# A minibinder against a NUDIX domain protein from Polycladospora coralii

A phenylalanine on a β-strand offers its aromatic ring to the binder, with a tyrosine and an arginine close by. It belongs to the target, a NUDIX domain-containing protein from Polycladospora coralii, paired here with a 63-residue minibinder. Every structure and binding effect described below is a computed prediction, not a measurement.

Target sequence: MRSLMIEEDRSKSVHLEIIPSVLIFNPSGQVLLRKDAYGDWDLPSGICKGNETLTKTLLIEVYEQTGLVIEDARFIQTTLHKRVGLESYIISAVYVASQVKGLRSKGPNLKYVDVDKLPPHISAIIKTYLKETFFPPRRS

Starting binder sequence: MLRRFRLSDLPGESVNPKNIEKIIQEAASAYVLAKQANEDEDDIDEAKDFLKALIELKRKLEQ

The predicted pose of the binder on its target:
Amino acid sequence: MRSLMIEEDRSKSVHLEIIPSVLIFNPSGQVLLRKDAYGDWDLPSGICKGNETLTKTLLIEVYEQTGLVIEDARFIQTTLHKRVGLESYIISAVYVASQVKGLRSKGPNLKYVDVDKLPPHISAIIKTYLKETFFPPRRS
Amino acid sequence: MLRRFRLSDLPGESVNPKNIEKIIQEAASAYVLAKQANEDEDDIDEAKDFLKALIELKRKLEQ
Repeated sequence: MRSLMIEEDRSKSVHLEIIPSVLIFNPSGQVLLRKDAYGDWDLPSGICKGNETLTKTLLIEVYEQTGLVIEDARFIQTTLHKRVGLESYIISAVYVASQVKGLRSKGPNLKYVDVDKLPPHISAIIKTYLKETFFPPRRS
Repeated sequence: MLRRFRLSDLPGESVNPKNIEKIIQEAASAYVLAKQANEDEDDIDEAKDFLKALIELKRKLEQ
């Protein structure tokens, strides 16, 4: 008998994705967004795979998505999010590019967006970045 | 920017209460090493924030 008591112990594991993403500004101060598979505009990003580092993943995926080569980037923050309706979590690691190279930032899936027109989750990231850059916590 | 924490320290993108401790230990070691080597502030902040995110994940898994 294959057992009526087998509800196979489904792993209590959760799926974890680590997703580096990057703020890229143009000289006008607009932010580069790319269209995802669902048609939503978001930061250029990639899912870390295998034994790649966060920055290696970011460099590869951003080049593939935008044609830009990130030559320097600064870390801003991480956040932990649970994917709604799934046993899945995302650690988002956000960087800001301080130097990029390349000419391809055009296409139907790429656009530069004014800061005041960004999706709310991206606006929140920029608000934190600006606050900590220009109003760092005072040391005693 | 130097990176000391590698994704290979994650068990195939699947985590549970048993393996998260090892992952946290590796992230904590990366943070301590970055501080001891006087690495760039951004690298130290990255290592610290990543460690915090893993600790938060562990807490959620224990619920």

The binder's second helix runs from target Phe75 and Tyr95, past Thr78 and Ile91, to Leu80 and Tyr89. Its short strand pairs with the backbone of target Val14 and Leu16, and the preceding loop rests against target Ile18 and Cys48.

## The loop and the second helix

Round 1. With S8T in place, the binder is predicted to match the parent sequence, for now the starting design. Loop residue Ser8 only grazes target Gly50 and Asn51, and threonine grazes Asn51 alone, so the added methyl appears to find little use. Serine stays.

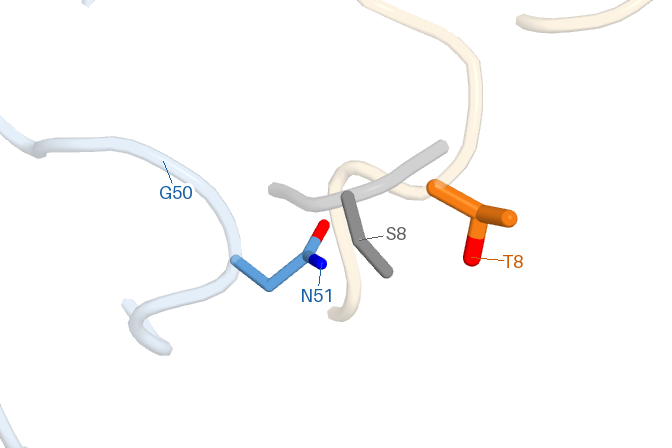
S8T beside target Gly50 and Asn51, with the old side chain gray, the new one orange and target residues blue. These views use one predicted model apiece and draw its polar contacts as dashes; the description keeps to bonds found in a majority of the models.

Round 2. Here the binder carries D42Q, which is modelled to bind about as well as the parent sequence. Asp42, early in the second helix, brushes target Arg74 and Phe75. Glutamine hydrogen-bonds to the Phe75 backbone, while binder Leu7 leaves target Cys48. The mutation is not kept.

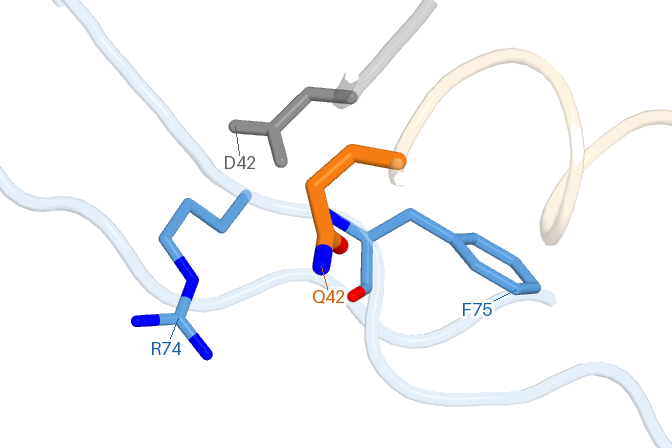
D42Q with target Arg74 and Phe75.

Round 3. Our model estimates that S14V/D49Q/L54W diminishes binding. In the parent sequence, strand residue Ser14 makes little contact, while on the helix Asp49 hydrogen-bonds with target Thr78 and Leu54 rests on target Ile91. Tryptophan may be too bulky there, but the variant cannot be placed reliably, and it is dropped with no single mutation to blame.

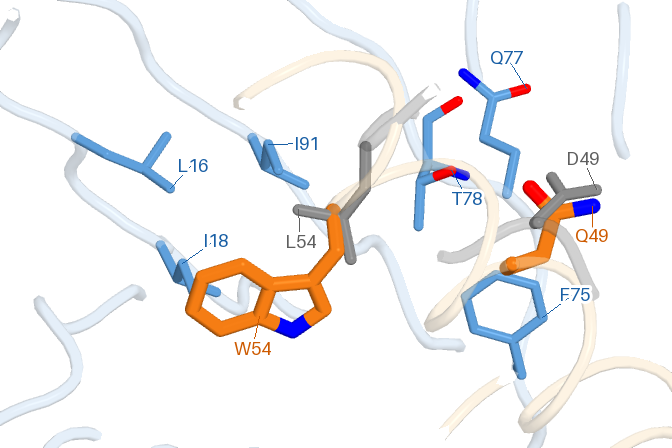
D49Q and L54W laid onto the earlier pose, near target Phe75, Thr78 and Ile91.

Round 4. On this prediction, E46K/E56Y would make binding weaker. Helix residue Glu46 lies against target Phe75 and hydrogen-bonds to Tyr95, while binder Glu56 leans on target Leu80. Lysine cannot accept a hydrogen bond as a carboxylate can, although without a trustworthy pose this explanation is tentative. Both glutamates stay.

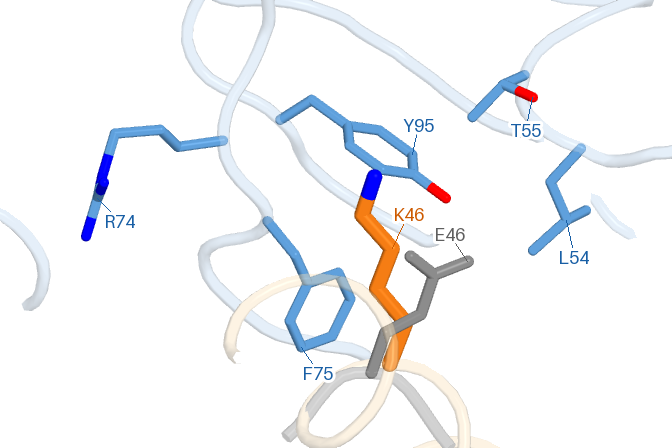
E46K laid onto the earlier pose, near target Arg74, Phe75 and Tyr95.

## The ends of the helix and the paired strand

Round 5. With D42N in place, the binder is predicted to outperform the parent sequence by a wide margin. Where aspartate only brushed target Arg74 and Phe75, asparagine packs against both and hydrogen-bonds to the Phe75 backbone. Glutamine also removes the charge and bonds to that backbone, so the shorter amide's snug fit is the likelier advantage. Elsewhere, binder Leu2 reaches target Thr55, while binder Leu7 leaves target Cys48 and binder Asp49 loses a bond to target Thr78. D42N joins the parent sequence.

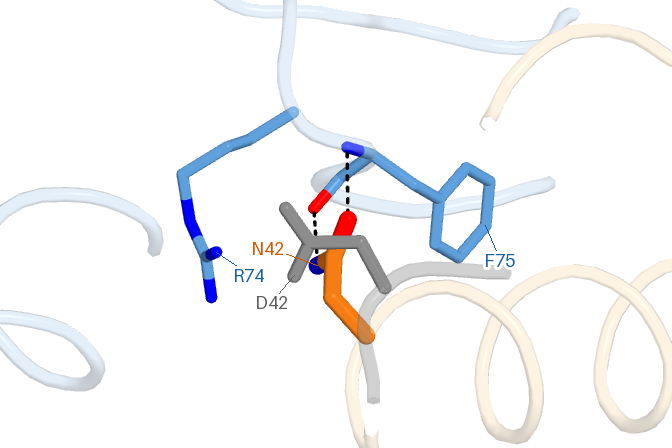
D42N with target Arg74 and Phe75.

Round 6. This variant carries E56P and falls far below the parent sequence in predicted binding. Proline still touches target Leu80, but binder Leu57 and Lys60 lose that residue, and binder Ala53 loses target Ile91. Lacking a backbone NH, proline probably distorts the helix. Glu56 stays.

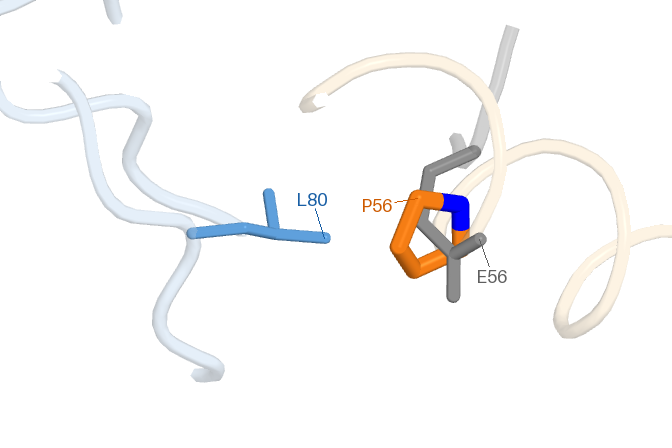
E56P against target Leu80.

Round 7. Our model estimates that S14Y leaves binding essentially unchanged. On the strand, serine skims target Ser13 and Val14, whereas tyrosine lies against target Val14 and His15. The added contact brings no evident benefit, and serine stays.

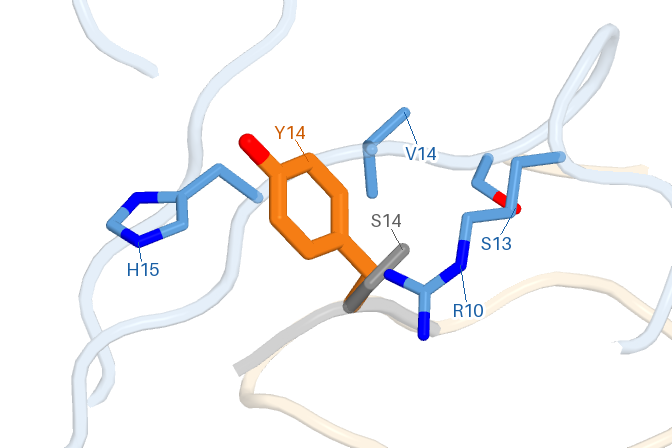
S14Y with target Arg10, Ser13, Val14 and His15.

## Around target Phe75 and Thr78

Round 8. On this prediction, P11A/Y31W/D49S would make binding stronger. In the loop, Ala11 meets target Cys48, where proline had no steady contact. Position 31, on the first helix, remains off the interface. Ser49 keeps aspartate's contact with target Phe75 and hydrogen-bonds to both the backbone and side chain of Thr78, a role suited to a small hydroxyl.

The pose also shifts. Binder Leu7 gains target Leu54 and Ile91, and binder Ser8 bonds to the backbone of target Glu52, while binder Phe50 leaves target Ile18 and Ile91. The credit cannot be divided, and all three mutations are carried forward.

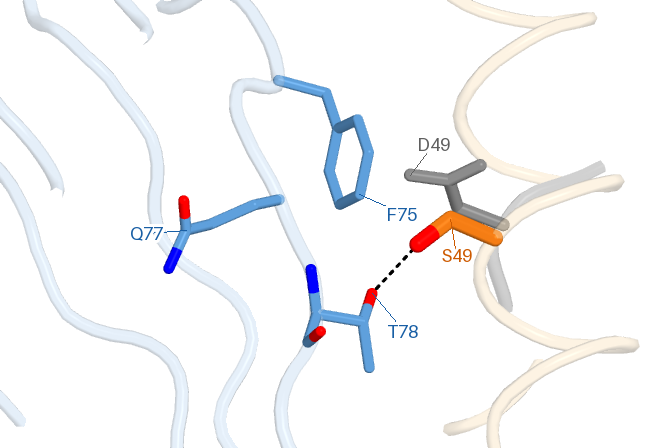
D49S with target Phe75, Gln77 and Thr78.

Round 9. With K18R/E41L/E46I in place, the binder is expected to greatly underperform the parent sequence. Loop position 18 has no steady contact either way. On the helix, Leu41 forfeits a salt bridge to target Arg139, and Ile46 keeps target Phe75 but loses Tyr95. Binder Leu7 also loses its hydrophobic partners. Replacing two paired carboxylates with hydrocarbon plausibly contributes, and the set is discarded.

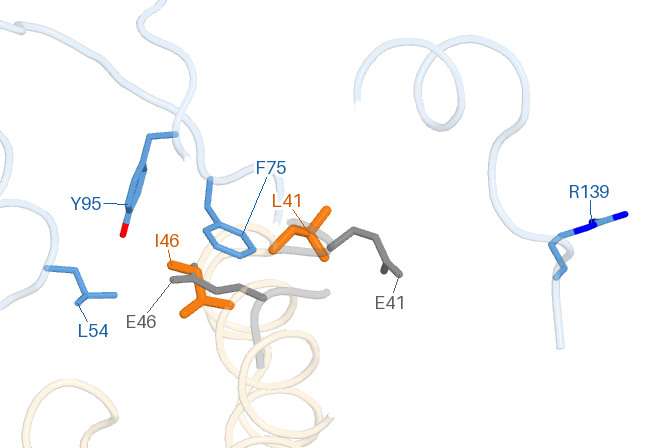
E46I and E41L with target Leu54, Phe75, Tyr95 and Arg139.

Round 10. Here the binder carries D45M, which roughly equals the parent sequence in modelled binding. Helix residue Asp45 grazes target Phe75, while the longer methionine reaches target Pro137. That contact may be too peripheral to matter, and the mutation is not kept.

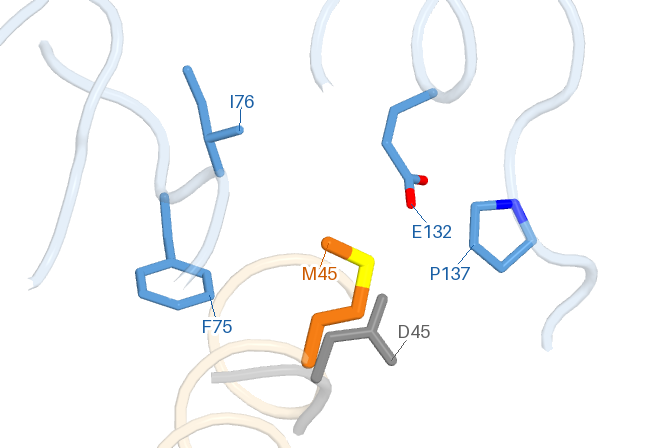
D45M with target Phe75, Ile76, Glu132 and Pro137.

Round 11. Our model estimates that D40Y/E46M/F50I sharply diminishes binding. Tyr40, in the loop before the second helix, gives up a salt bridge to target Arg74. Met46 touches target Leu54 and Phe75 but lacks the bond to Tyr95. Ile50 only skims target Leu54, where phenylalanine packed. Any of these losses could matter, and the parent sequence stands.

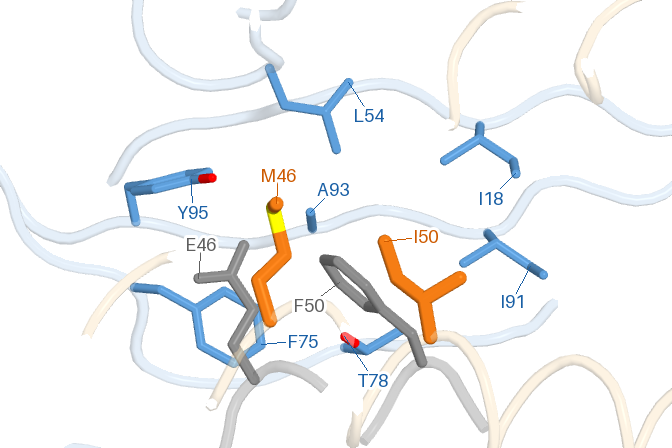
E46M and F50I among target Ile18, Leu54, Phe75, Thr78 and Tyr95.

Round 12. On this prediction, E41Y would make binding weaker. The salt bridge to target Arg139 disappears, and tyrosine finds no steady partner. Binder Asp45 and Ser49 gain contacts without making up the difference. Since this mutation comes alone, it suggests that the charge pair is useful, and Glu41 stays.

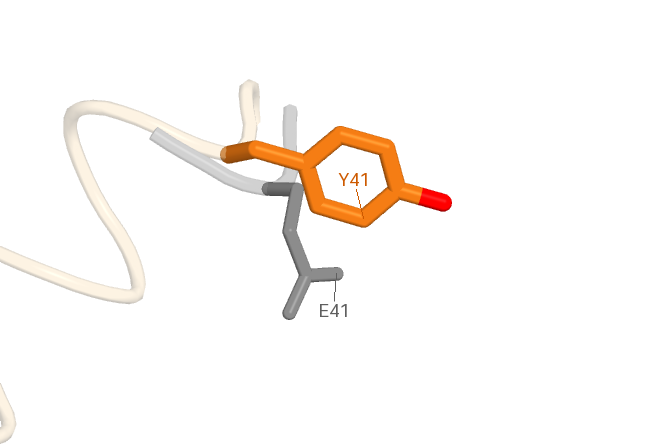
E41Y with the old binder laid onto the new pose and no target residue near enough to draw.

Round 13. With K18S/N42D/E46D in place, the binder is predicted to fall far short of the parent sequence. Position 18 again has no steady partner. Asp42 loses asparagine's packing and its bond to the target Phe75 backbone. Asp46 keeps glutamate's charge but seems too short to reach target Tyr95. Binder Ser49 also loses its bonds to target Thr78. None of the three is kept.

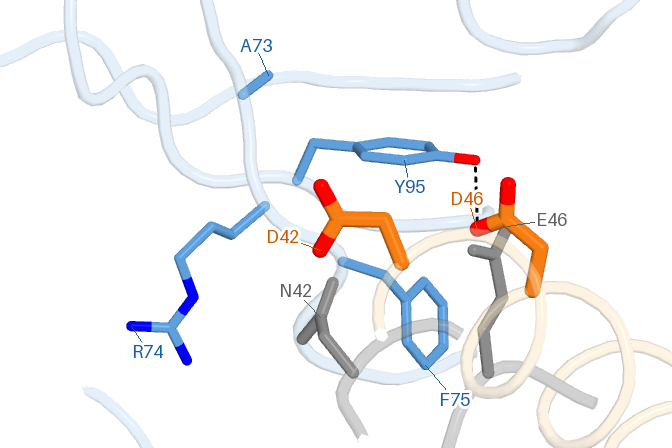
E46D and N42D with target Ala73, Arg74, Phe75 and Tyr95.

## The loop, the late helix and the strand

Round 14. This variant carries A11P/K60E and trails the parent sequence in computed binding. Restoring proline removes the loop's contact with target Cys48. Glu60, late in the helix, keeps lysine's packing against target Tyr89 and adds a hydrogen bond to it. Binder Leu7 and Leu10 also lose contacts, which points toward the loop, though neither mutation is isolated. Both are dropped.

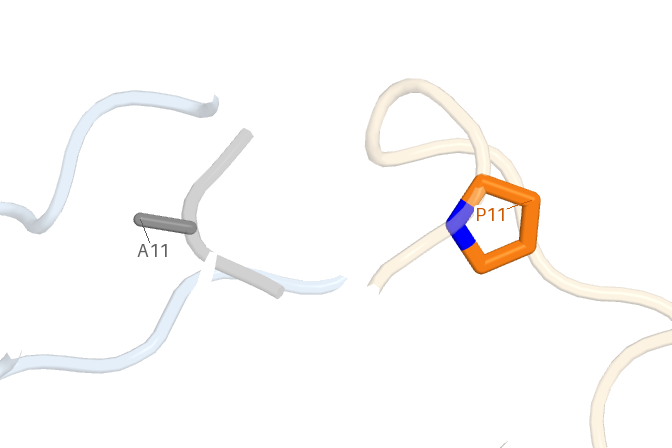
A11P with the old binder laid onto the new pose and no target residue near enough to draw.

Round 15. Our model estimates that K18R/A53Y greatly diminishes binding. Arg18 makes no steady contact. Helix residue Ala53 sits against target Ile91, whereas tyrosine spreads over target Thr78, Thr79 and Leu80 and bonds to the Thr78 backbone. Binder Leu57 loses target Leu80, so the ring may wedge the helix away despite its own contacts. The parent sequence stands.

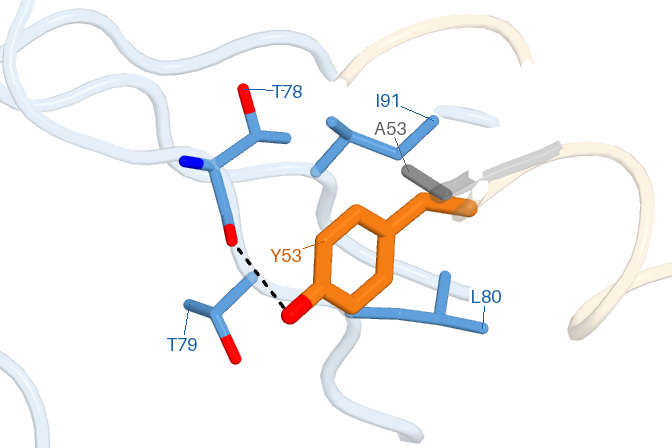
A53Y with target Thr78, Thr79, Leu80 and Ile91.

Round 16. On this prediction, S14Y/D45N would make binding stronger. Tyr14 lies against target His15, where serine only grazed target Val14, and Asn45 brushes target Phe75 as aspartate did. Binder Gly12 gains a backbone hydrogen bond to target His15, and binder Phe50 settles on target Phe75. S14Y alone was neutral in an earlier parent sequence, so the gain could reflect Asn45, the combination or the changed background, and the contacts do not say which. Both mutations are kept.

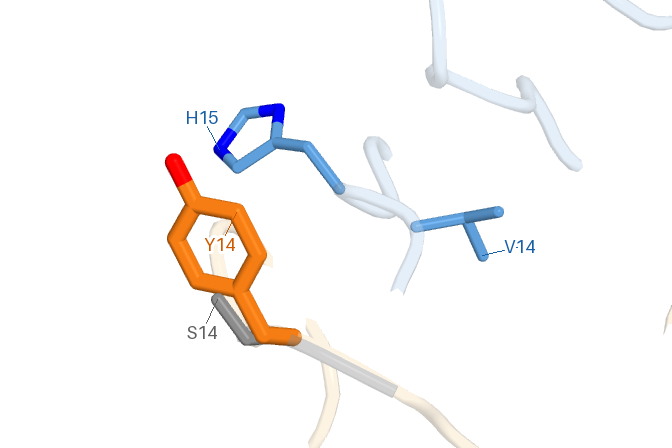
S14Y with target Val14 and His15.

## The whole interface

The best design comes from round 16 and carries P11A/S14Y/Y31W/D42N/D45N/D49S. It is predicted to bind far better than the starting design, with a confidently modelled interface.

Final binder sequence: MLRRFRLSDLAGEYVNPKNIEKIIQEAASAWVLAKQANEDENDINEAKSFLKALIELKRKLEQ

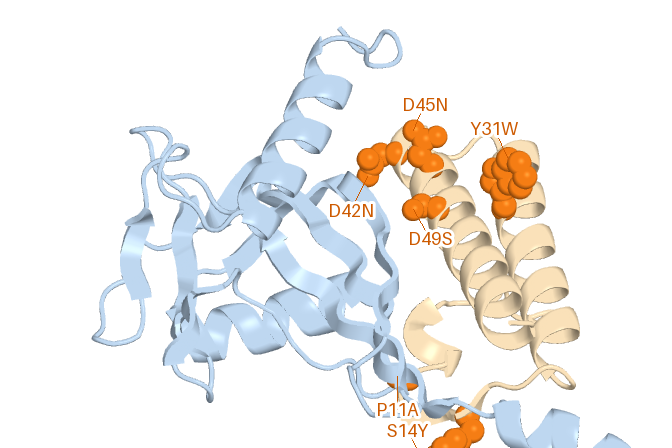
The final complex, with the target pale blue, the binder pale orange and side chains that differ from the start as orange spheres.

The predictions favor a helix that meets target Phe75 and its neighbors with polar side chains of well-matched length. On the binder, that means asparagine at 42 for the Phe75 backbone, glutamate at 46 for target Tyr95 and, on shared evidence, serine at 49 for target Thr78. Every variant lacking Glu46 fares worse, though each carries other mutations too. An acid at binder position 41 is also favored, apparently for target Arg139.

Hydrophobic contact comes from binder Leu7, Leu10 and Ala11 in the loop and Phe50, Leu57 and Leu61 on the helix. The strand pairs through its backbone with target Val14 and Leu16 and accommodates a tyrosine beside target His15. The predictions argue against proline within the helix and, less directly, against proline at 11, bulk at 53, and hydrophobic replacements for carboxylates that already have a partner.